# Fitting an antibody to an anti-sigma factor antagonist

The surface this antibody covers is made of helices and neighboring loops, with hydrophobic side chains, charged residues and exposed backbone close together. It belongs to an anti-sigma factor antagonist from Streptomyces, possibly just one domain of the protein. Every structure and outcome here is computed, and none comes from a binding experiment.

Target: MSGALRVHIVEERGRLAVVAAAGDLDMSTAGDFHNAATGLIAEHPDLVVDLAGVEFCDSSGFNALLRVQRRVHEAGGRFALAAAPEPVARLLTLAGGGDDLFALYRGWEQGAEALSR

Starting antibody variable domains: VH: EVQLLESGPGLVKPSQTLSLTCTVSGGSISSSGAVWSWIRQHPGKGLEWIGYIIYKGSTYYNPSLKSRVAMSVDTSKNQFSLTLSSVTAADTAVYYCARNGHGPLLLTIWGQGTLVTVSS VL: DIQMTQSPSSLSASVGDRVTIACRASQSESSILNWYQQKPGKAPKLLIYAADFLQSGVPSRFSGSGSGTDFTLTISSVRPEDFATYFCQQISGDGLTFGQGTKVDIK

This is the structural model for those sequences.
């Protein structure tokens, strides 16, 4: 099943879920990504999004990440992004890095460790 | 509340170096996550981002200006600075300093701007 | 380099009019599109980030839309304080690029 974006669960334990995305995060895929990620929050309010397979992200994709973060925070959870490849990683750093928008980690394991403390 | 104020000479001769300083008040230049930018606006035209610096000295410059731009931070004075070498009339602009809000290039805090004219 | 072209360069509007400003990127790439407002003698003010996300404190009459290379800023009912110049701004891996601006004047 190919689509513009694939989303799957990498890890679930206690409060934590790790979801991986692969493909383009844009207007055509942002809704599906948002629904998949927020569907986990009731059982797993702490969420890591592994972006290792995301080689393209535009304003719609960035907005989806922000809206998922808002939903996680509203549920009392913590939110982190991980492993974005360089074109996207640089964009996220320039537009959304730092403690105010996104916690960014080199790998989903580091993000999961940070959120488990 | 963080406030920014640009200072420096308003008139610079061609081929000289333009030097500007931004004074930060109501907050610290070493604040975590803070990114300090310079932007300029040419007369009757749009805005051009020059680059940014963080307090430990890491910089990122607009590639079109990189060969002529340098930035520095003086934490003891709570200031950051811009130099632009080998200026011409094309460098005449209002120069702004700015600080990020959320991400490094989401610029929500701006100085009032200072006009620099490059003329003989 | 990606260039951001706004249209129109200027427009005149009456209070209460719907105003629409377009911004076009010369090519598609991984990027974030923002909108700024600048009043005469003042620094620019961020209005919208990531195409359609309103900055805190910005009135709901402002909205943004678009994706890919084509983006729009809309003021649903212009008020006197909205007469200003509007800039789109793109963040990409190379830093940021501003459009040339659209001046909105009172008719």
């Amino acid at each position: 099943m190919s689509g513009a974006l694939r989303v799957h669960i990498v890890e679930e334990r206690g409060r934590l879920a790790v979801v991986a995305a692969a493909g383009d995060l844009d207007m055509s895929t942002a809704g599906d990504f948002h629904n998949a990620a927020t569907g986990l929050i009731a059982e797993h309010p702490d969420l890591v999004v592994d972006l290792a397979g995301v080689e393209f992200c535009d304003s719609s994709g960035f907005n989806a990440l922000l809206r998922v973060q808002r939903r996680v925070h509203e549920a009392g959870g913590r939110f982190a992004l991980a492993a974005a490849p360089e074109p996207v990683a640089r964009l996220l750093t320039l537009a959304g890095g730092g403690d105010d928008l996104f916690a960014l980690y080199r790998g989903w394991e580091q993000g999961a460790e940070a959120l488990s403390r | 509340e963080v406030q920014l104020l640009e200072s420096g000479p308003g008139l610079v001769k061609p081929s000289q170096t333009l030097s500007l300083t931004c004074t930060v008040s109501g907050g610290s230049i070493s604040s975590s996550g803070a990114v300090w930018s310079w932007i300029r606006q040419h007369p009757g035209k749009g805005l051009e981002w020059i680059g940014y610096i963080i307090y430990k000295g890491s910089t990122y410059y607009n590639p079109s200006l990189k060969s002529r731009v340098a930035m520095s931070v003086d934490t003891s004075k709570n200031q950051f600075s811009l130099t632009l070498s080998s200026v011409t009339a094309a460098d005449t602009a209002v120069y702004y300093c700015a600080r990020n809000g959320h991400g490094p290039l989401l610029l929500t805090i701006w100085g009032q701007g200072t006009l620099v004219t490059v003329s003989s | 380099d990606i260039q951001m072209t706004q249209s129109p360069s200027s427009l005149s509007a009456s209070v209460g009019d719907r105003v629409t400003i377009a911004c076009r990127a010369s090519q598609s790439e991984s990027s974030i599109l923002n909108w700024y407002q600048q009043k005469p003698g003042k620094a620019p003010k961020l209005l919208i980030y990531a195409a359609d996300f309103l900055q805190s404190g910005v009135p709901s009459r402002f909205s943004g839309s678009g994706s890919g290379t084509d983006f729009t800023l809309t003021i649903s009912s212009v008020r006197p304080e909205d007469f200003a110049t509007y800039f789109c701004q793109q963040i990409s891996g190379d830093g940021l690029t501003f459009g040339q601006g659209t001046k909105v004047d009172i008719k």

Numbering is sequential along each chain. Antibody residues are marked heavy or light, and all others belong to the target. Each round is compared with the incumbent, the best design so far.

## Round 1: light aspartate 52 to serine, phenylalanine 53 to asparagine

Light Asp52 hydrogen-bonds to the target's Asn63, while light Phe53 rests against Asn63 and Leu66. What happens with two small polar residues here?

Prediction: The pair is expected to help and becomes the incumbent. Light Asn53 takes up the hydrogen bond to Asn63, which light Ser52 only brushes. Pairing two amides may suit this spot, though neither mutation is tested alone.

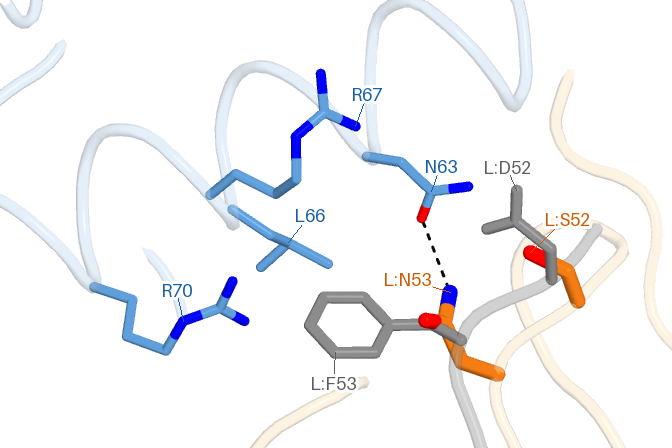
Light Asp52 to serine and Phe53 to asparagine near Asn63 and Leu66, with old side chains gray, new ones orange and target residues blue. Only one of the repeated predictions is pictured each time, with dashes for its possible hydrogen bonds; only those that persist from model to model count as bonds in the text.

## Round 2: heavy leucine 105 to phenylalanine

Heavy Leu105 lies against Leu94 and Ala95, with a backbone hydrogen bond to the latter. Does an aromatic ring suit this hydrophobic spot?

Prediction: Binding is predicted to weaken sharply. The variant cannot be placed reliably on the target, so any explanation is tentative, but the ring may be too bulky.

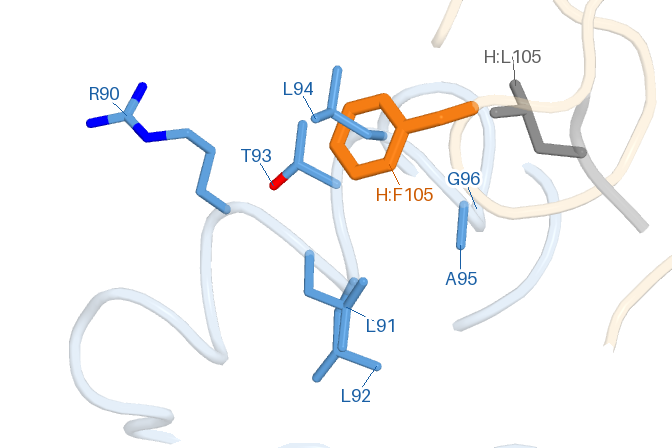
Heavy Leu105 to phenylalanine, laid onto the earlier pose beside Leu94 and Ala95.

## Round 3: heavy proline 104 to leucine

Heavy Pro104 only grazes Ala95 and Leu101. What does a longer side chain do?

Prediction: The calculation strongly disfavors it. Leucine does reach the target's Leu101, so the cost may come from losing proline's restraint on the loop.

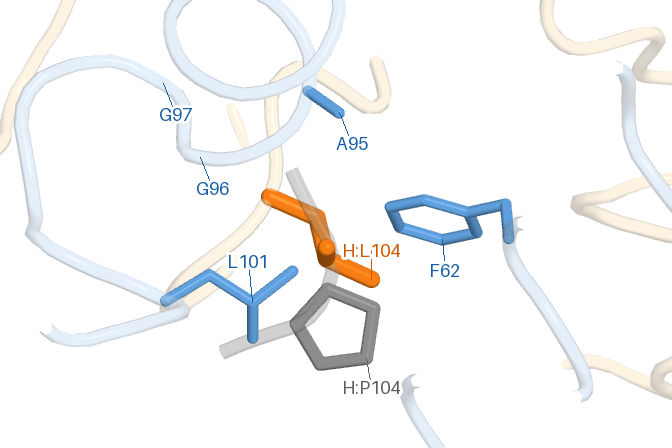
Heavy Pro104 to leucine near Ala95 and Leu101.

## Round 4: light glycine 93 to proline

Light Gly93 hydrogen-bonds through its backbone to Arg90. How does a rigid ring compare with flexible glycine?

Prediction: Predicted binding is stronger, and this design becomes the incumbent. Proline trades the hydrogen bond for packing against Pro87 and Arg90. Heavy His102 now meets Asp100 and heavy Pro104 meets Thr93 and Leu94, although heavy Leu105 loses its backbone bond to Ala95. A stiffer loop with more nonpolar surface probably seats the antibody better.

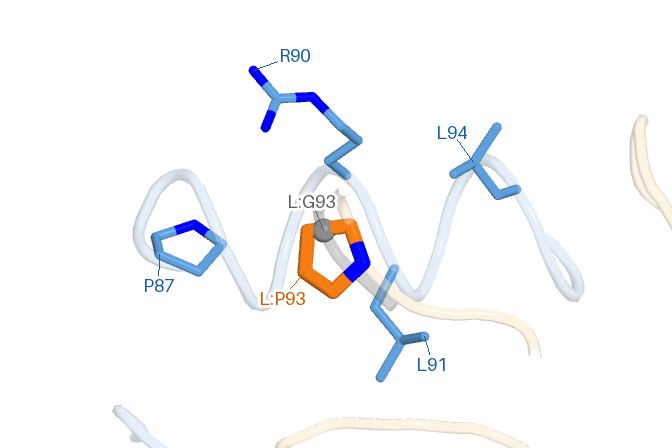
Light Gly93 to proline beside Pro87 and Arg90.

## Round 5: light glutamate 29 to phenylalanine, serine 30 to alanine

Light Glu29 skims Phe56, and light Ser30 hydrogen-bonds to the backbone of Cys57. Does this edge prefer nonpolar partners?

Prediction: The pair is expected to hurt badly. Alanine leans on Phe56, but the new ring hardly reaches it. Both light Ser30 and light Ser31 lose their bonds to Cys57, plausibly loosening the loop's hold.

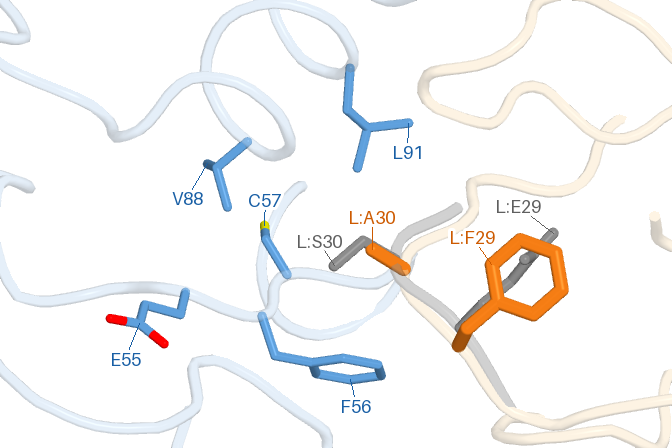
Light Glu29 to phenylalanine and Ser30 to alanine near Phe56 and Cys57.

## Round 6: heavy valine 35 to serine, histidine 102 to valine

Heavy Val35 makes no lasting contact with the target, whereas heavy His102 sits against Asp100 and Leu101. What if both shrink?

Prediction: Predicted binding is much weaker. Serine meets Gly97, but the new valine makes no consistent contact, and heavy Pro104 and Leu105 give up interactions with Leu94. Histidine may help brace this loop, though the blame could be shared.

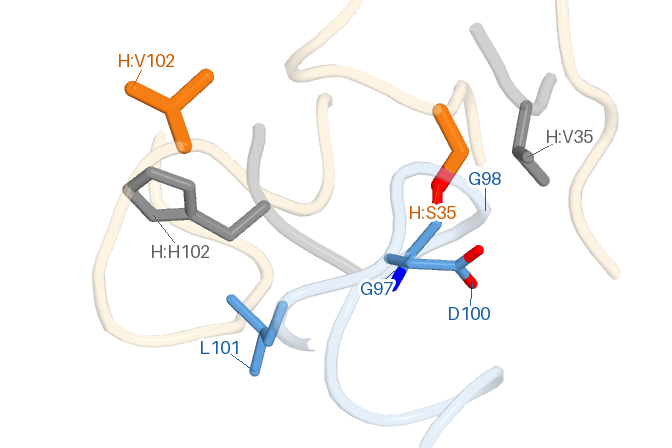
Heavy Val35 to serine and His102 to valine near Gly97, Asp100 and Leu101.

## Round 7: light serine 31 to glycine, leucine 33 to methionine

Light Ser31 bonds to Cys57 and Ser59, and light Leu33 to Ser59, both using their backbones. Do their side chains matter?

Prediction: The pair is disfavored by the calculation. Those bonds survive, but light Ile32, between the mutations, loses contact with Ala95. The original side chains may help shape the loop.

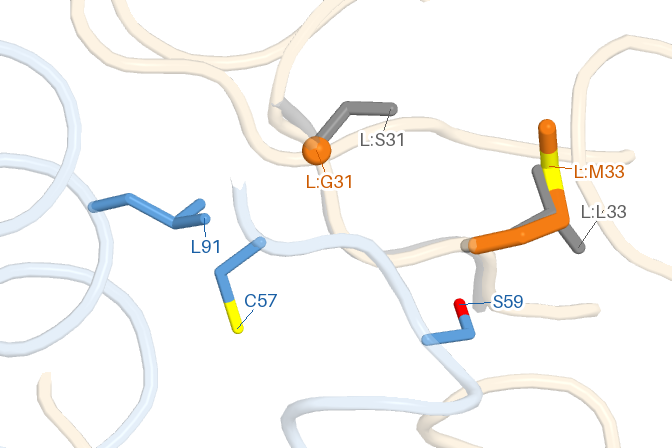
Light Ser31 to glycine and Leu33 to methionine beside Cys57 and Ser59.

## Round 8: heavy proline 104 to methionine, leucine 105 to phenylalanine

Heavy Pro104 rests on Thr93 and Leu94, and heavy Leu105 holds Leu94 through packing and a backbone bond. Can both grow together?

Prediction: This is expected to hurt considerably. Methionine meets Leu101, while phenylalanine contacts Leu94 and Ala95, its backbone bond moving to Ala95. Light Ala50 and light Ile91 lose packing, suggesting that the enlarged loop unsettles its neighbors.

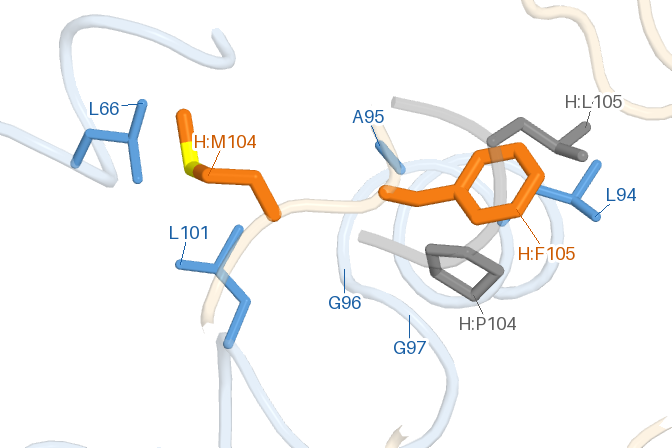
Heavy Pro104 to methionine and Leu105 to phenylalanine near Leu94, Ala95 and Leu101, with the old binder laid onto the new pose.

## Round 9: heavy valine 35 to serine

Heavy Val35 has no regular partner on the target. Is it free to change by itself?

Prediction: The mutation is predicted to weaken binding. Serine finds no lasting partner either, and heavy Pro104 loses Thr93. Valine may support the binding loops from within.

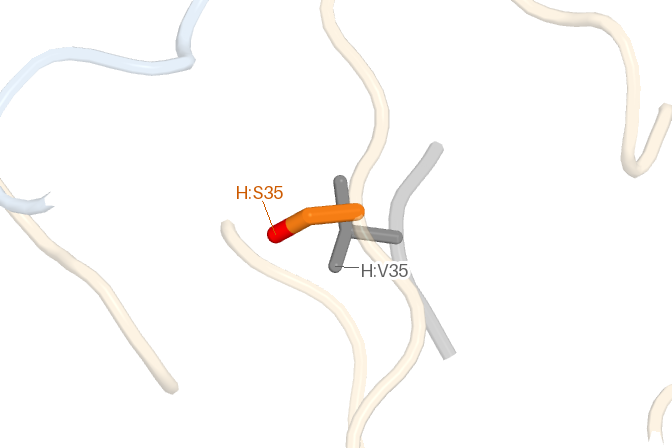
Heavy Val35 to serine, with no target residue close enough to draw.

## Round 10: heavy asparagine 100 to tyrosine, light serine 30 to alanine

Heavy Asn100 just brushes the target's Asp100, and light Ser30 bonds to Cys57. How does a change in each chain fare?

Prediction: The calculation heavily disfavors the pair. Tyrosine grazes Leu94, alanine swaps the Cys57 bond for contact with Phe56, and light Pro93 gains Leu91. Heavy His102 loses Asp100, and heavy Pro104 loses Thr93 and Leu94. Disturbing both sides of the interface may compound the cost.

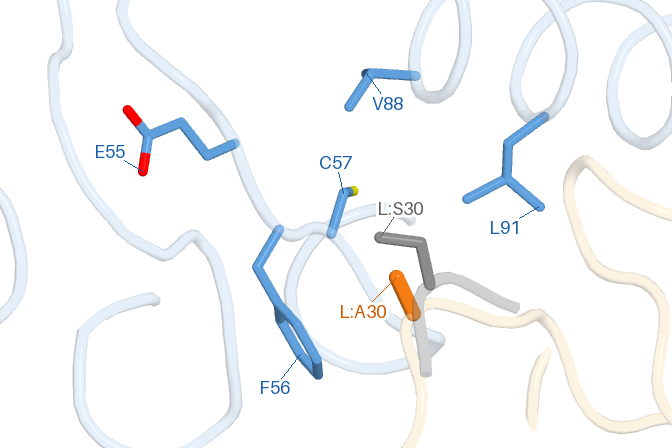
Light Ser30 to alanine beside Phe56 and Cys57.

## Round 11: heavy asparagine 100 to tyrosine, light alanine 51 to leucine

Heavy Asn100 and light Ala51 lie at the fringe, skimming Asp100 and Ser59 respectively. Does added bulk register?

Prediction: Predicted binding is about the same, and the incumbent stays. Tyrosine has no stable contact, and leucine brushes Ser59 and Ser60. Heavy His102 and Pro104 lose the same contacts as in round 10, so those losses alone cannot explain that result.

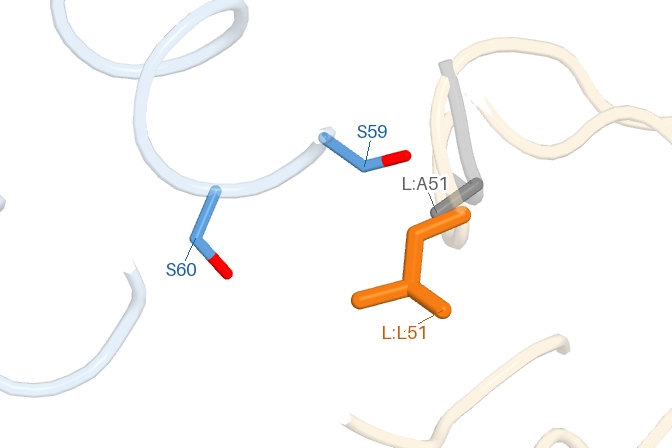
Light Ala51 to leucine near Ser59 and Ser60.

## Round 12: heavy leucine 105 to valine, light alanine 51 to leucine

Heavy Leu105 grips Leu94, while light Ala51 hardly reaches Ser59. What if one shrinks as the other grows?

Prediction: The pair is expected neither to help nor to hurt, so it is not kept. The pose shifts: valine packs and bonds with Ala95, and the new leucine grazes Met27, Ser59 and Ser60. Heavy Trp49 and Tyr52 gain interactions with Leu94, perhaps offsetting contacts lost by heavy His102 and Pro104.

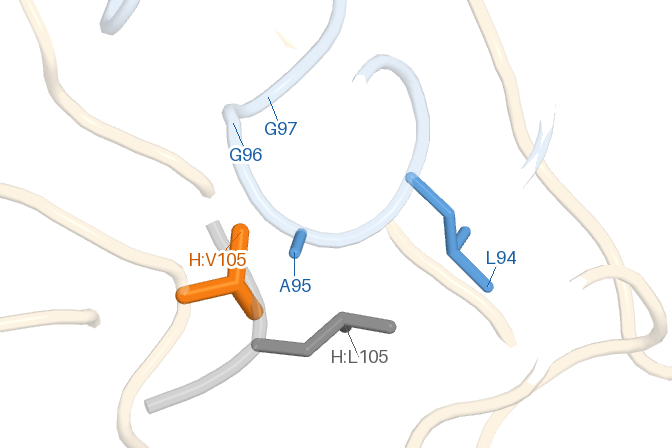
Heavy Leu105 to valine near Leu94 and Ala95, with the old binder laid onto the new pose.

## Round 13: heavy proline 104 to leucine, light serine 30 to alanine

Heavy Pro104 nestles against Thr93 and Leu94, and light Ser30 bonds to Cys57. Can leucine and alanine stand in?

Prediction: Binding is predicted to weaken greatly. Leucine only skims Leu94 and Ala95, and alanine again settles against Phe56. Giving up snug packing and a hydrogen bond together is the likely cause.

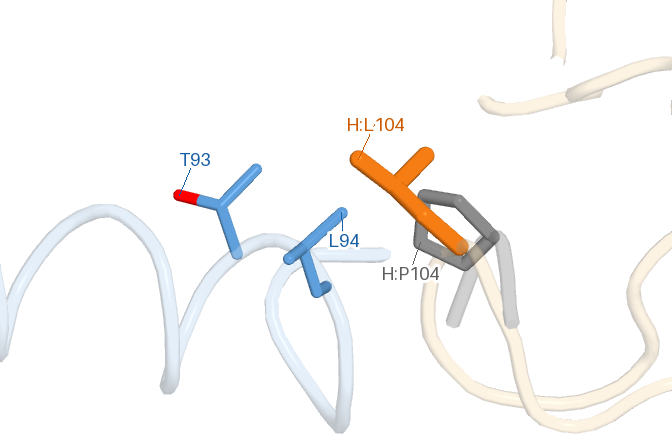
Heavy Pro104 to leucine near Thr93 and Leu94.

## Round 14: heavy tyrosine 60 to glutamate

Heavy Tyr60 lies along Arg90. What does a negative charge do beside that positive side chain?

Prediction: Predicted binding is essentially unchanged, leaving the incumbent in place. Glutamate keeps the packing and adds a salt bridge. The cost of drawing charges out of water may cancel the gain.

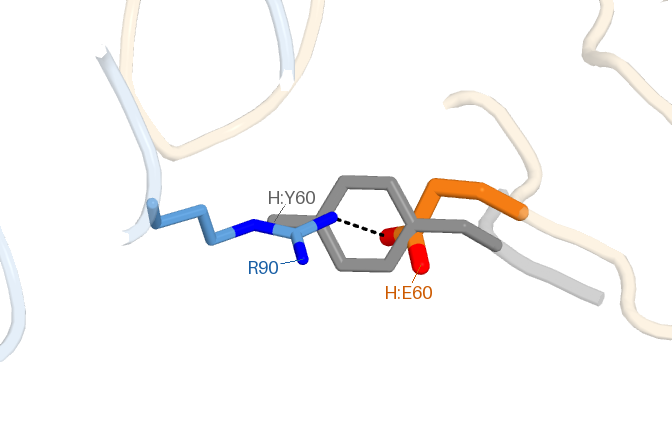
Heavy Tyr60 to glutamate beside Arg90.

## Round 15: light serine 30 to alanine

Light Ser30 offers its hydroxyl to the Cys57 backbone. What is that group worth alone?

Prediction: Removing it is expected to hurt. Alanine touches Phe56, which apparently does not repay the missing bond. The larger losses in rounds 5, 10 and 13 therefore probably involve the accompanying mutations too.

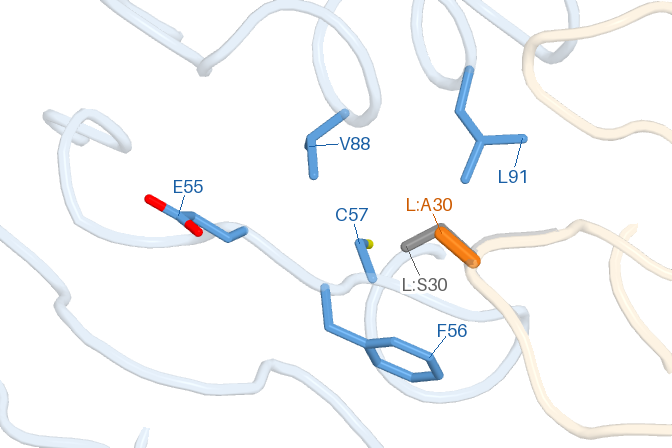
Light Ser30 to alanine near Phe56 and Cys57.

## Round 16: heavy proline 104 to phenylalanine, light serine 30 to glycine

Heavy Pro104 contacts Thr93 and Leu94, and light Ser30 holds Cys57. How do an aromatic ring and a bare backbone compare?

Prediction: Predicted binding is weaker. Phenylalanine keeps both contacts and adds backbone bonds to them, while light Ile32 gains Asp58. However, light Gly30 and Ser31 no longer bond to Cys57, which may outweigh those gains.

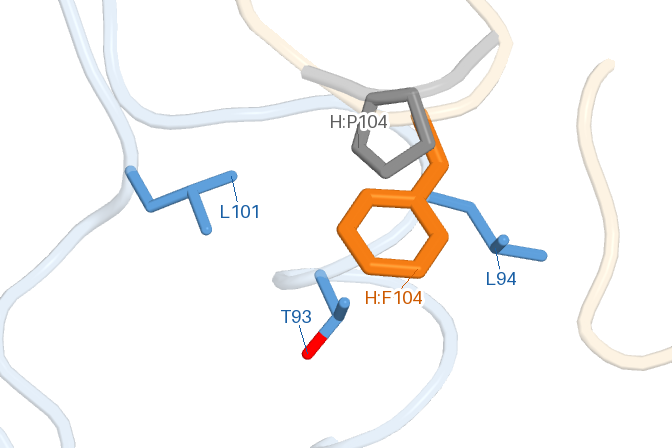
Heavy Pro104 to phenylalanine beside Thr93 and Leu94.

## Round 17: light alanine 51 to threonine

Light Ala51 makes only glancing contact with Ser59. Does a hydroxyl suit this neighbor?

Prediction: It is strongly disfavored by the calculation. Threonine bonds to Ser59, but the pose shifts: heavy Pro104 trades Thr93 and Leu94 for Phe62, and heavy His102 loses Asp100. Similar losses are tolerated in round 12, so the contacts do not fully explain the penalty.

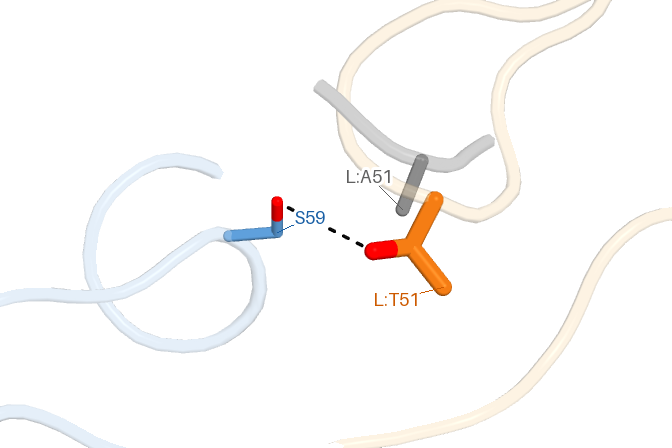
Light Ala51 to threonine beside Ser59.

## The resulting design

The best design comes from round 4 and carries three light chain mutations: aspartate 52 to serine, phenylalanine 53 to asparagine and glycine 93 to proline. Its predicted binding is much stronger than at the start, and its interface is modelled with confidence.

Final sequences: VH: EVQLLESGPGLVKPSQTLSLTCTVSGGSISSSGAVWSWIRQHPGKGLEWIGYIIYKGSTYYNPSLKSRVAMSVDTSKNQFSLTLSSVTAADTAVYYCARNGHGPLLLTIWGQGTLVTVSS VL: DIQMTQSPSSLSASVGDRVTIACRASQSESSILNWYQQKPGKAPKLLIYAASNLQSGVPSRFSGSGSGTDFTLTISSVRPEDFATYFCQQISPDGLTFGQGTKVDIK

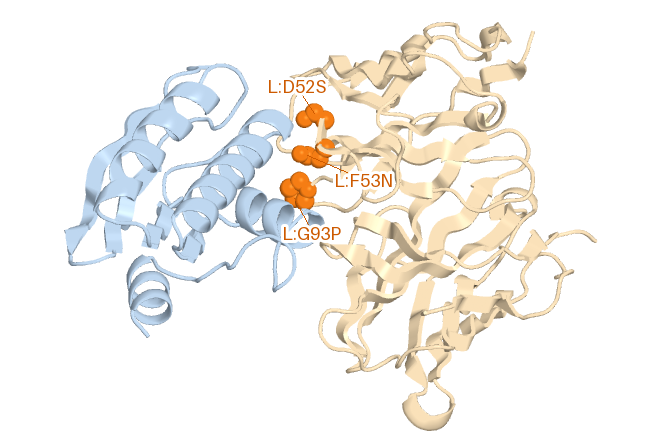
The whole final complex, with the target pale blue, the binder pale orange and side chains that differ from the start as orange spheres.

## What this target wants

The predictions favor compact nonpolar residues along the helix from Pro87 to Ala95: proline at light 93 and heavy 104, and an aliphatic residue at heavy 105. Light Ile32, light Ile91 and heavy Tyr52 complete this packing, while heavy His102 covers Asp100 and Leu101. Opposite Arg90, heavy 60 accepts tyrosine or glutamate.

On the polar side, they favor light Ser30 and its neighbors bonding to Cys57 and Ser59, and small neutral residues at light 52 and 53, which both hydrogen-bond to Asn63 in the final model.

They disfavor leucine at heavy 104, phenylalanine at heavy 105, serine at heavy 35, threonine at light 51 and removal of the light Ser30 hydroxyl. A new hydrogen bond or salt bridge is not enough by itself to improve predicted binding.